Reading a nanobody interface on a glutamine amidotransferase

How can a binder grip a surface that mixes acidic side chains with nonpolar ones? Carboxylates give up their water reluctantly and need polar partners in exchange, while nonpolar groups need a close fit. This is the problem posed by a site on a glutamine amidotransferase from Microbacteriaceae. All structures and binding changes here come from computation, and none has been observed experimentally.

Target sequence: MSRVALVLRHADEIHLGNLEQVLIEHGYAVRYVDTLSADGVQGIDPAAADLFVVLGGEMGVYQADEFPVLAEEVQLLADRLAARRPVFGVCLGAQLMASALGSSVYRGPSNEIGYRLVEPTEAGQDSPLRHVNGIPMMQWHSDTFDLPAGTTRLAGSTAYGNEAFAIEDWALAVQFHPELTAEMHEQWLASSEAEVRAEGLNPDELRRERTEHSEAMQQASRALFSEWLSGLPGGAADPRRTP

Starting nanobody (VHH): QVQLQESGGGLVQAGGSLRLSCAASGGTFRIGSMAWFRQAPGKAREFAAGINWNNGNTDYEDSVKGRFTISRDNAKNTMYLQMNSLKPEDTAVYYCAASPFGLASGFGYEKYFGYWGKGTQVTVSS

Predicted complex (target, then binder):
Amino acid sequence: MSRVALVLRHADEIHLGNLEQVLIEHGYAVRYVDTLSADGVQGIDPAAADLFVVLGGEMGVYQADEFPVLAEEVQLLADRLAARRPVFGVCLGAQLMASALGSSVYRGPSNEIGYRLVEPTEAGQDSPLRHVNGIPMMQWHSDTFDLPAGTTRLAGSTAYGNEAFAIEDWALAVQFHPELTAEMHEQWLASSEAEVRAEGLNPDELRRERTEHSEAMQQASRALFSEWLSGLPGGAADPRRTP
Amino acid sequence: QVQLQESGGGLVQAGGSLRLSCAASGGTFRIGSMAWFRQAPGKAREFAAGINWNNGNTDYEDSVKGRFTISRDNAKNTMYLQMNSLKPEDTAVYYCAASPFGLASGFGYEKYFGYWGKGTQVTVSS
Repeated sequence: MSRVALVLRHADEIHLGNLEQVLIEHGYAVRYVDTLSADGVQGIDPAAADLFVVLGGEMGVYQADEFPVLAEEVQLLADRLAARRPVFGVCLGAQLMASALGSSVYRGPSNEIGYRLVEPTEAGQDSPLRHVNGIPMMQWHSDTFDLPAGTTRLAGSTAYGNEAFAIEDWALAVQFHPELTAEMHEQWLASSEAEVRAEGLNPDELRRERTEHSEAMQQASRALFSEWLSGLPGGAADPRRTP
Repeated sequence: QVQLQESGGGLVQAGGSLRLSCAASGGTFRIGSMAWFRQAPGKAREFAAGINWNNGNTDYEDSVKGRFTISRDNAKNTMYLQMNSLKPEDTAVYYCAASPFGLASGFGYEKYFGYWGKGTQVTVSS
């Protein structure tokens, strides 16, 4: 039987992007869960599935009083993390993981939007995060988090000190968007042009950044994710299953 | 503080058309989705139509599919509902609702909508 990657998604327009083929090459069957459905995350066994992937979204973790589904998802992830089962979180997903580990998630002092350098720490250079060194990663966030106790900080940016953290080799959280394709970036930018301009940014400058950086970012992101998957306990390190 | 303002309701004869508008204003509000819900006299409020604000994907309750068309103007933060071939059973108060979430299958669930308009009356006479 192939391994199962359960992908928790919070928006119809957000998906695995350029990371999906990496999962397939590593022998995973990909299964999406729409967390904003009738059932939400109810009935998901936190210890099941070989991997949880938690994608981004437009909500803030601190809105749990307004939207109880956020609290339910934080609890699901807390149970997953307590079971020490593999999890990878992206943007909102990283923030949900931080909250599940007891850290504060809050709106930061500035928006970080665009292709920006993410600087690995010393520990990050010794991890799959080394692949992003010197390569601008796609950022689109205004929320950040305190580093959870018992985790290792792997990266920061000029704007935010906490851009990635890990628990050993089985849990990884990244604030940037390694999944983003050039096509996804255009879709996000086109639907958010008024917001981007209101933040004092020029959409055409962001498109030029994409043209310059997107291919290298996608290659580095696939290398990061492939190395991380290969290091998982019982990971599919043999690509012969996908010739 | 987000404010949702409906307009365009009124009295119309069966077979006629109306166009509802909902303008969003006030504060730093991110719209991920918007929807129209409706409440007929003596009945529970029900989903009519929804739209994902980011990718434009839509969903409709079966009873209005093919007759109602939802659309958006992101620059004006305004959602529209074009209602054609109206029937007496379409008589209801129509509520605009907004969610920060980019919904796919969740449009029919009020729990995902944090902001609501006051509603606009639509009356379809035989």

Residues are numbered sequentially along each chain, with no antibody numbering scheme. Every substitution is in the nanobody, whose binding loops are CDR1, CDR2 and CDR3. Each mutant is built on and compared with the parent sequence, meaning the best design up to that point.

1. Q: What does Pro100→Tyr in CDR3 do? A: Computed binding goes down. The proline packs against the target's Phe67, whereas the tyrosine mutant has no reliably modelled binding mode. An aromatic partner for Phe67 sounds reasonable, but the broad ring may not fit here. Pro100 stays.

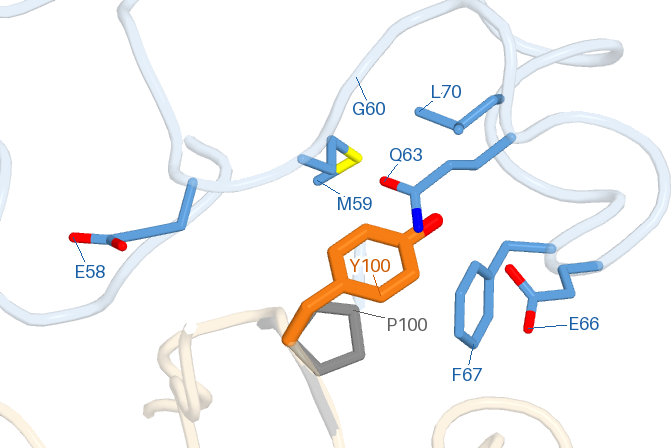
Pro100→Tyr is overlaid on the parent's pose near target Glu58, Met59 and Phe67, with the old side chain gray, the new one orange and target residues blue. In every panel, a dashed line is a polar contact in that particular model; only those that persist from model to model count as bonds in the text.

2. Q: How does Ser105→Tyr, further along CDR3, fare? A: Predicted binding is reduced. Ser105 hydrogen-bonds to the target's strand residue Asp34 through its side chain and backbone. With tyrosine, the model cannot place the nanobody with confidence. Tyrosine also has a hydroxyl, but probably holds it too far out to replace serine's. The serine is kept.

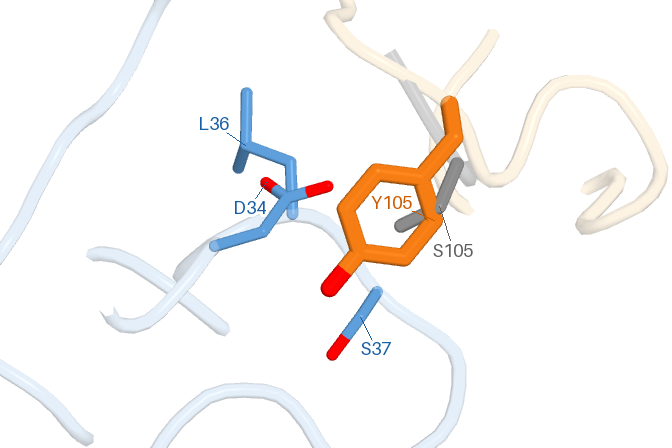
Ser105→Tyr is overlaid on the parent's pose beside target Asp34, Leu36 and Ser37.

3. Q: What follows from Asn54→Ser/Tyr115→His, in CDR2 and CDR3? A: Predicted binding is greatly improved. Like the asparagine, Ser54 packs against and hydrogen-bonds to the target's Glu13. It also reaches a target helix, bonding to Ser191 and the backbone of Gln187. Tyr115 only grazes target Glu66, and His115 makes no lasting contact.

Elsewhere, the nanobody's Arg30 gains a salt bridge to Glu13 and packs against Ser191, and its Asn55 settles against Gln187, although its Gly106 loses a backbone hydrogen bond to target Leu36. The smaller serine may let CDR2 sit closer to the helix, but neither substitution is tested alone, so the credit belongs to the pair. This mutant becomes the parent sequence.

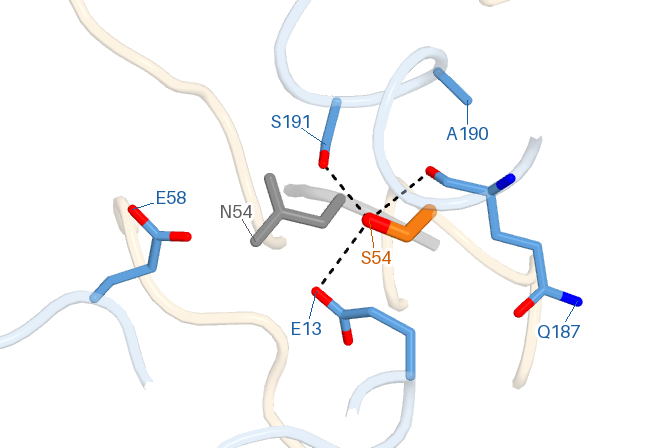
Asn54→Ser is shown with target Glu13, Gln187 and Ser191.

4. Q: What is the effect of Asn55→Leu/Tyr109→Phe, in CDR2 and CDR3? A: The pair is strongly disfavored by the calculation. In the parent sequence, Asn55 hydrogen-bonds to target Asp12 and rests on Gln187, while Tyr109 rests on target Ala38. The mutant yields no dependable pose. Leucine cannot donate a side-chain hydrogen bond to a carboxylate, which is a plausible cause, though the loss of the tyrosine hydroxyl could contribute. Neither change is retained.

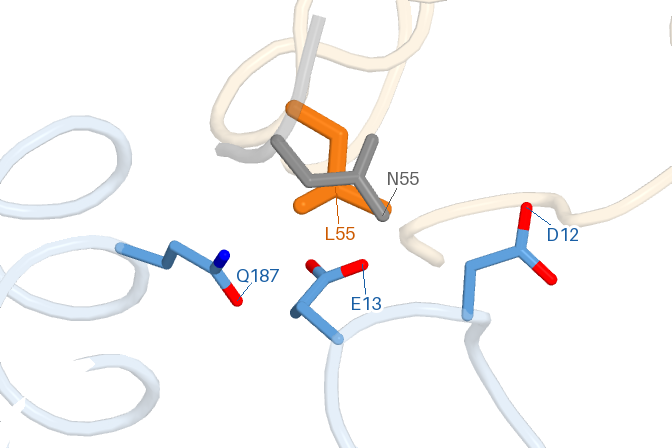
Asn55→Leu is shown near target Asp12, Glu13 and Gln187.

5. Q: Where does Arg30→Leu in CDR1 take the design? A: Computed binding goes down sharply. Arg30 forms salt bridges with the target's Glu13 and Glu58, packs against Glu58 and Ser191, and hydrogen-bonds to Ser192. Leucine offers neither charge nor side-chain donors to this acidic patch, which may be why no convincing complex emerges. Arg30 remains.

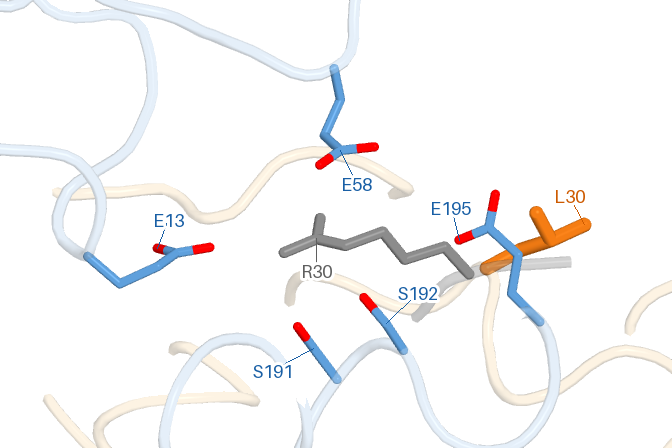
Arg30→Leu is overlaid on the parent's pose among target Glu13, Glu58, Ser191 and Ser192.

6. Q: What happens with Pro100→Arg in CDR3? A: This substitution is expected to enhance affinity. In the current parent sequence, the proline only brushes the target's Glu58. Arginine hydrogen-bonds to the Glu58 backbone and to target Gln63, with no salt bridge appearing. Its flexible chain may reach polar partners that proline cannot, while fitting more easily than the tyrosine ring of mutant 1. Arg100 is carried forward.

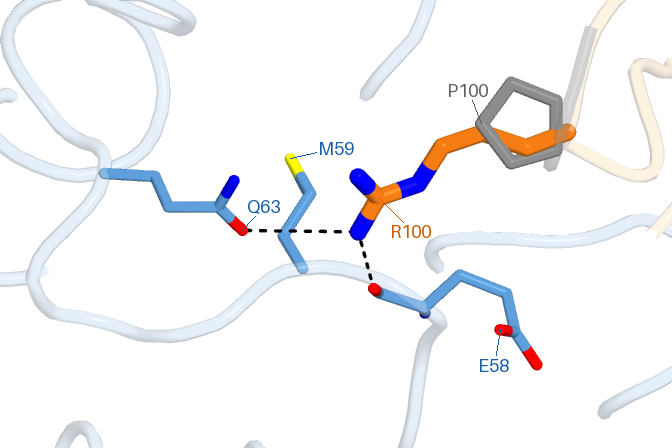
Pro100→Arg is shown with target Glu58, Met59 and Gln63.

7. Q: How does the design respond to Tyr109→Leu in CDR3? A: Computed binding goes up. Tyrosine packs against the target's Ala38, and leucine packs against both Ala38 and its neighbor Ser37. A compact, branched side chain may fit these small loop residues more snugly than a ring does. Leu109 joins the parent sequence.

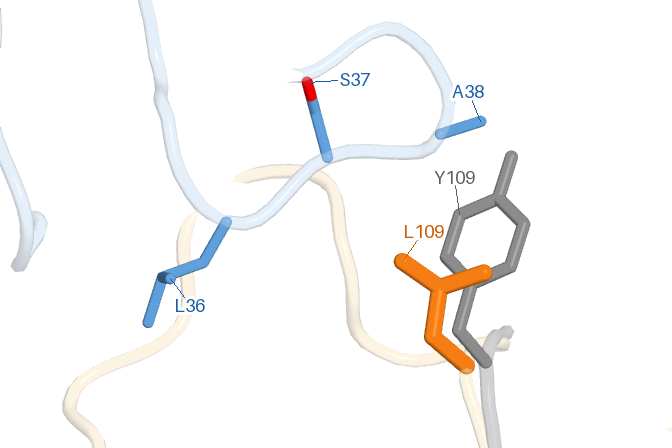
Tyr109→Leu is shown beside target Leu36, Ser37 and Ala38.

8. Q: What comes of Arg30→Tyr/Asn57→Tyr, in CDR1 and CDR2? A: Predicted binding is greatly reduced. In the parent sequence, Arg30 pairs with target Glu13 and Glu58, lies against Glu195, and hydrogen-bonds to Ser191 and Ser192. Asn57 hydrogen-bonds to target Asp12. The mutant's placement is too uncertain to read contacts from. Losing the positive charge is a likely factor, in line with mutant 5, but crowding at position 57 cannot be excluded. The parent sequence stands.

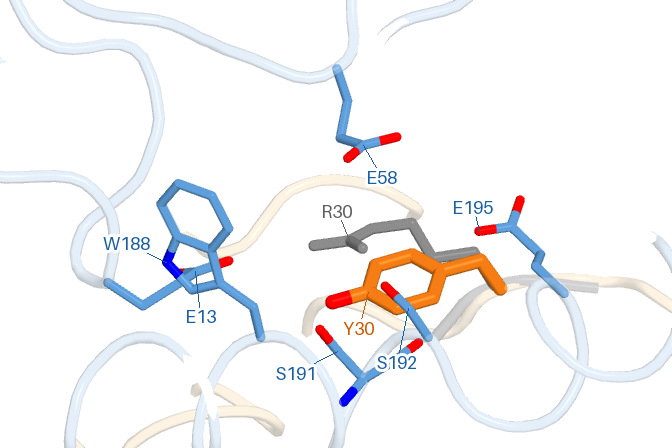
Arg30→Tyr is overlaid on the parent's pose near target Glu13, Glu58, Ser191 and Glu195.

9. Q: What does the calculation make of Leu103→Tyr in CDR3? A: It is heavily disfavored. Either side chain packs against the target's Leu36, so the local contact alone does not explain the result. However, the nanobody's Ser105 loses its hydrogen bonds to Asp34, and Arg30 loses its bond to Ser191. The larger ring may displace the loop and disturb its neighbors. Leu103 is kept.

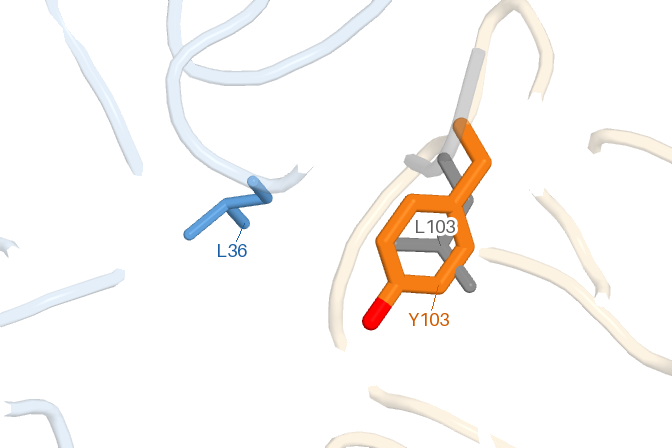
Leu103→Tyr is shown next to target Leu36.

10. Q: How does Asn52→Ser in CDR2 turn out? A: Computed binding goes down by a wide margin. Asn52 hydrogen-bonds to the target's Glu13, whereas serine merely skims Asp12. The nanobody's Ser54 also loses its bonds to Glu13 and the Gln187 backbone, and Arg30 its bond to Ser191. A new backbone hydrogen bond between nanobody Ile31 and Ser191 does not compensate. Serine is probably too short here, even though the same exchange at position 54 belongs to a favored pair. Asn52 stays.

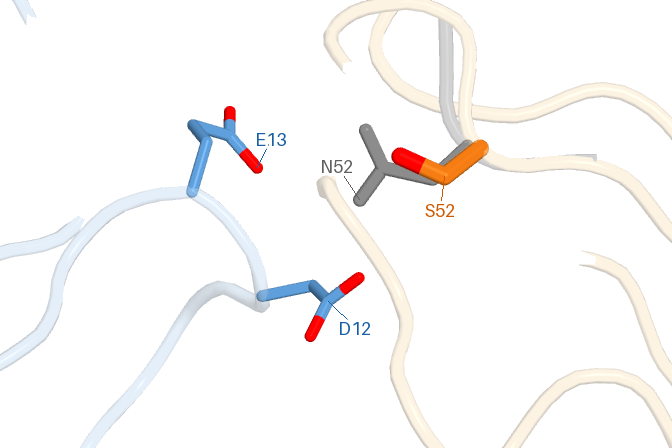
Asn52→Ser is shown with target Asp12 and Glu13.

11. Q: What results from Asn55→Tyr/Leu109→Arg, in CDR2 and CDR3? A: The pair is expected to reduce affinity greatly. The parent sequence has Asn55 bonded to target Asp12 and Leu109 packed against target Ser37 and Ala38, but the model finds no trustworthy arrangement for the mutant. Tyrosine may be too bulky beside Asp12, and arginine may suit the small, uncharged loop residues poorly. As in mutant 4, the effects at the two positions cannot be separated. Both substitutions are dropped.

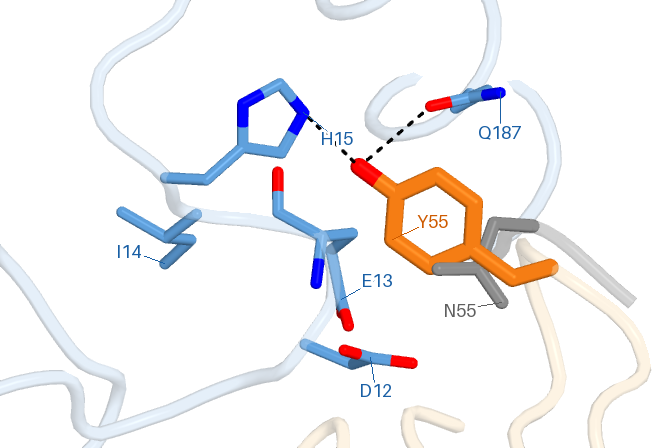
Asn55→Tyr is shown near target Asp12, Glu13, His15 and Gln187.

12. Q: What does Ser54→Leu in CDR2 bring? A: Predicted binding is reduced. Leucine packs against the target's Glu13 and Ser191 but lacks serine's hydrogen bonds to them and to the Gln187 backbone. The nanobody's Thr28 also leaves target Ala198, and Asn55 leaves Gln187. Taken with the original asparagine, this suggests that the position suits a side chain that is both small and polar. Ser54 is retained.

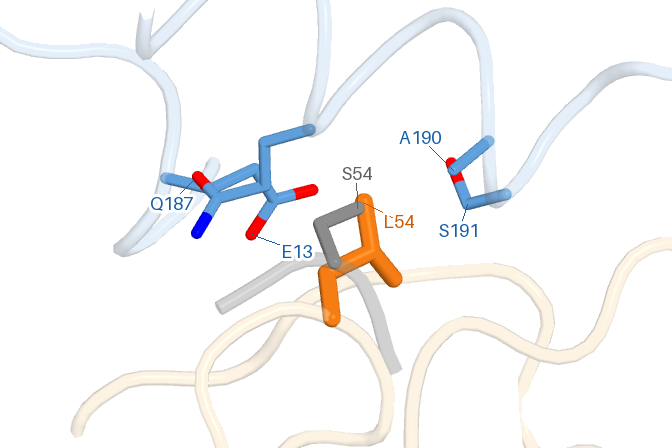
Ser54→Leu is shown among target Glu13, Gln187 and Ser191.

13. Q: What is the outcome of Gly102→Gln in CDR3? A: Computed binding goes down steeply. Glutamine preserves glycine's backbone hydrogen bond to the target's Asp12, and adds packing against Glu13 and a hydrogen bond to Ser191. Meanwhile, the nanobody's Arg30 loses its Glu13 salt bridge and its packing against Glu58, and Thr28 parts from Ala198. The new side chain seems to intrude on space that Arg30 uses to better effect. Gly102 remains.

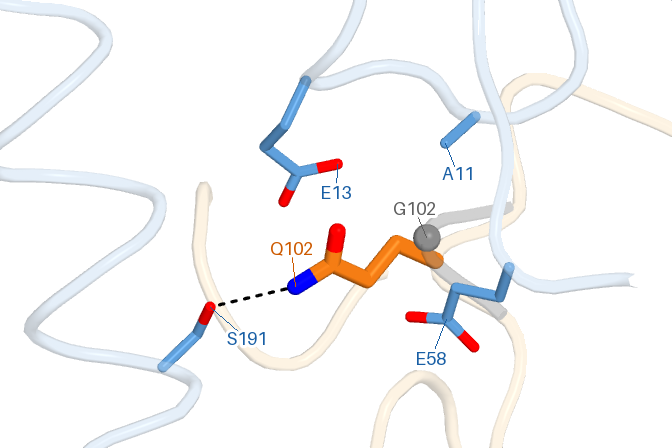
Gly102→Gln is shown with target Glu13, Glu58 and Ser191.

14. Q: How does Arg30→Phe in CDR1 compare with the parent sequence? A: It is disfavored by the calculation. The ring packs against the target's Glu58, Ser191 and Ser192, but arginine's salt bridges and hydrogen bonds are gone. A flat ring appears able to fill some of the space without replacing the polar interactions. Arg30 stays, since every replacement tried removes the charge and lowers predicted binding.

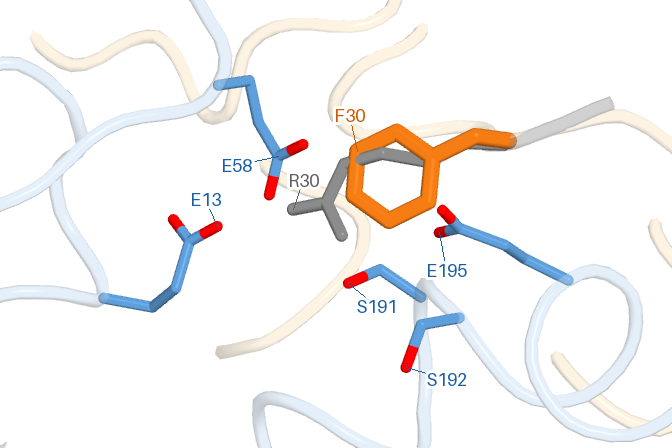
Arg30→Phe is shown among target Glu13, Glu58, Ser191 and Ser192.

15. Q: What happens with Gly32→Arg/Trp53→Thr, in CDR1 and CDR2? A: The combination is expected to reduce affinity. Gly32 hardly reaches the target's Ser191, whereas Arg32 forms salt bridges with Glu58 and Glu195 and hydrogen-bonds to Ser192 and the Ser191 backbone. Thr53, however, gives up tryptophan's packing against Ser191. Arg30 also loses its Glu13 salt bridge and its packing against Glu58, and Thr28 loses touch with Ala198. The arginines may compete for one acidic patch, or the missing tryptophan may be responsible. Neither substitution is adopted.

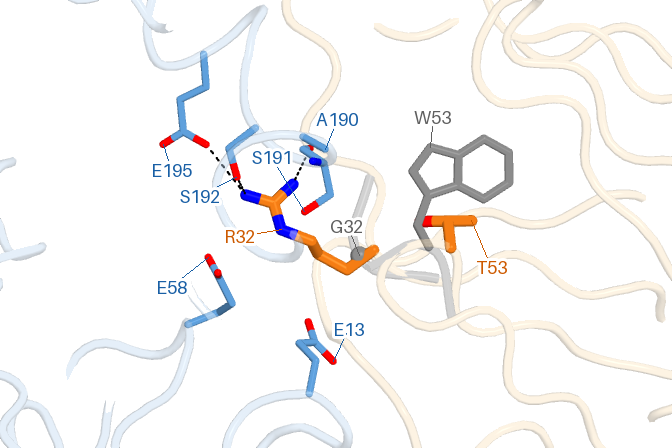
Gly32→Arg/Trp53→Thr is shown with target Glu58, Ser191, Ser192 and Glu195.

16. Q: What does Gly102→Leu in CDR3 do? A: Predicted binding is much reduced. Glycine hydrogen-bonds backbone to backbone with the target's Asp12, while the leucine mutant cannot be positioned reliably. Since polar glutamine and nonpolar leucine are both strongly disfavored, a lack of room, or a loop shape that needs glycine, is the likeliest explanation. Gly102 is kept.

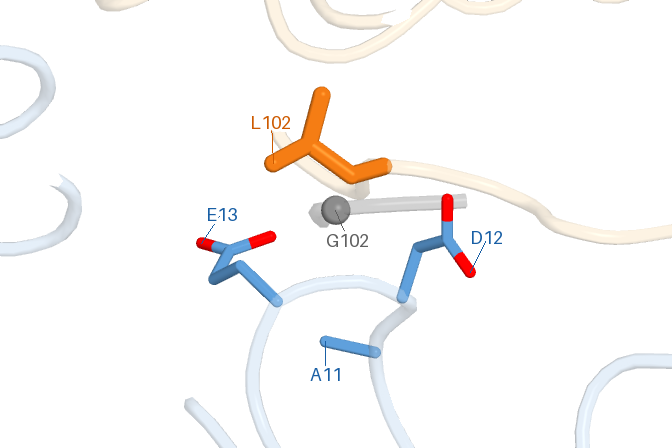
Gly102→Leu is shown near target Ala11, Asp12 and Glu13.

The best design overall is mutant 7, which carries Asn54→Ser/Pro100→Arg/Tyr109→Leu/Tyr115→His. Its predicted binding is greatly improved over the start, and its interface is modelled with confidence.

Final sequence: QVQLQESGGGLVQAGGSLRLSCAASGGTFRIGSMAWFRQAPGKAREFAAGINWSNGNTDYEDSVKGRFTISRDNAKNTMYLQMNSLKPEDTAVYYCAASRFGLASGFGLEKYFGHWGKGTQVTVSS

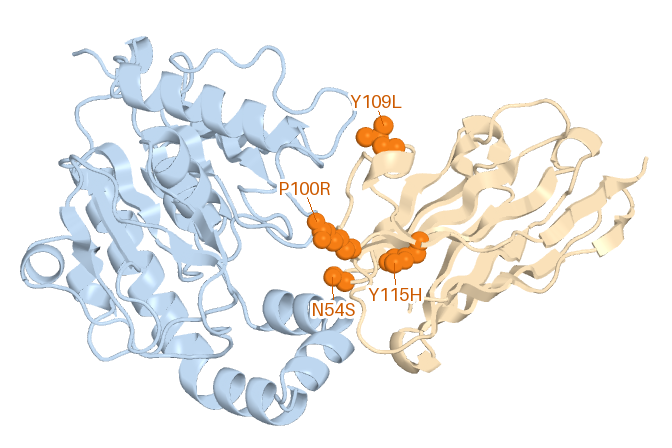
The whole final complex is shown with the target pale blue, the nanobody pale orange and the side chains that differ from the start as orange spheres.

What does this target want from a binder? On the acidic side, the predictions favor arginine at nanobody position 30, facing target Glu13 and Glu58, and compact hydrogen-bonding side chains in CDR2. Asn52 meets Glu13, Ser54 links Glu13 to the helix at Gln187 and Ser191, and Asn55 and Asn57 meet Asp12, although those last two are changed only in double mutants. Arginine is also favored at position 100, but its hydrogen bonds are not among the final model's main contacts, so the reason is less certain.

In CDR3, the predictions favor glycine at 102 against the Asp12 backbone, a small hydroxyl at 105 for Asp34, and leucines at 103 and 109 against the target loop from Leu36 to Ala38. The nanobody's Phe101 and Tyr112, never varied, add aromatic packing against target Leu36 and Phe67.

The calculations argue against tyrosine at 100, 103 or 105, nonpolar replacements at 30 or 54, a shorter side chain at 52 and added bulk at 102. They also disfavor the mutants that gain new contacts while displacing Arg30 from Glu13.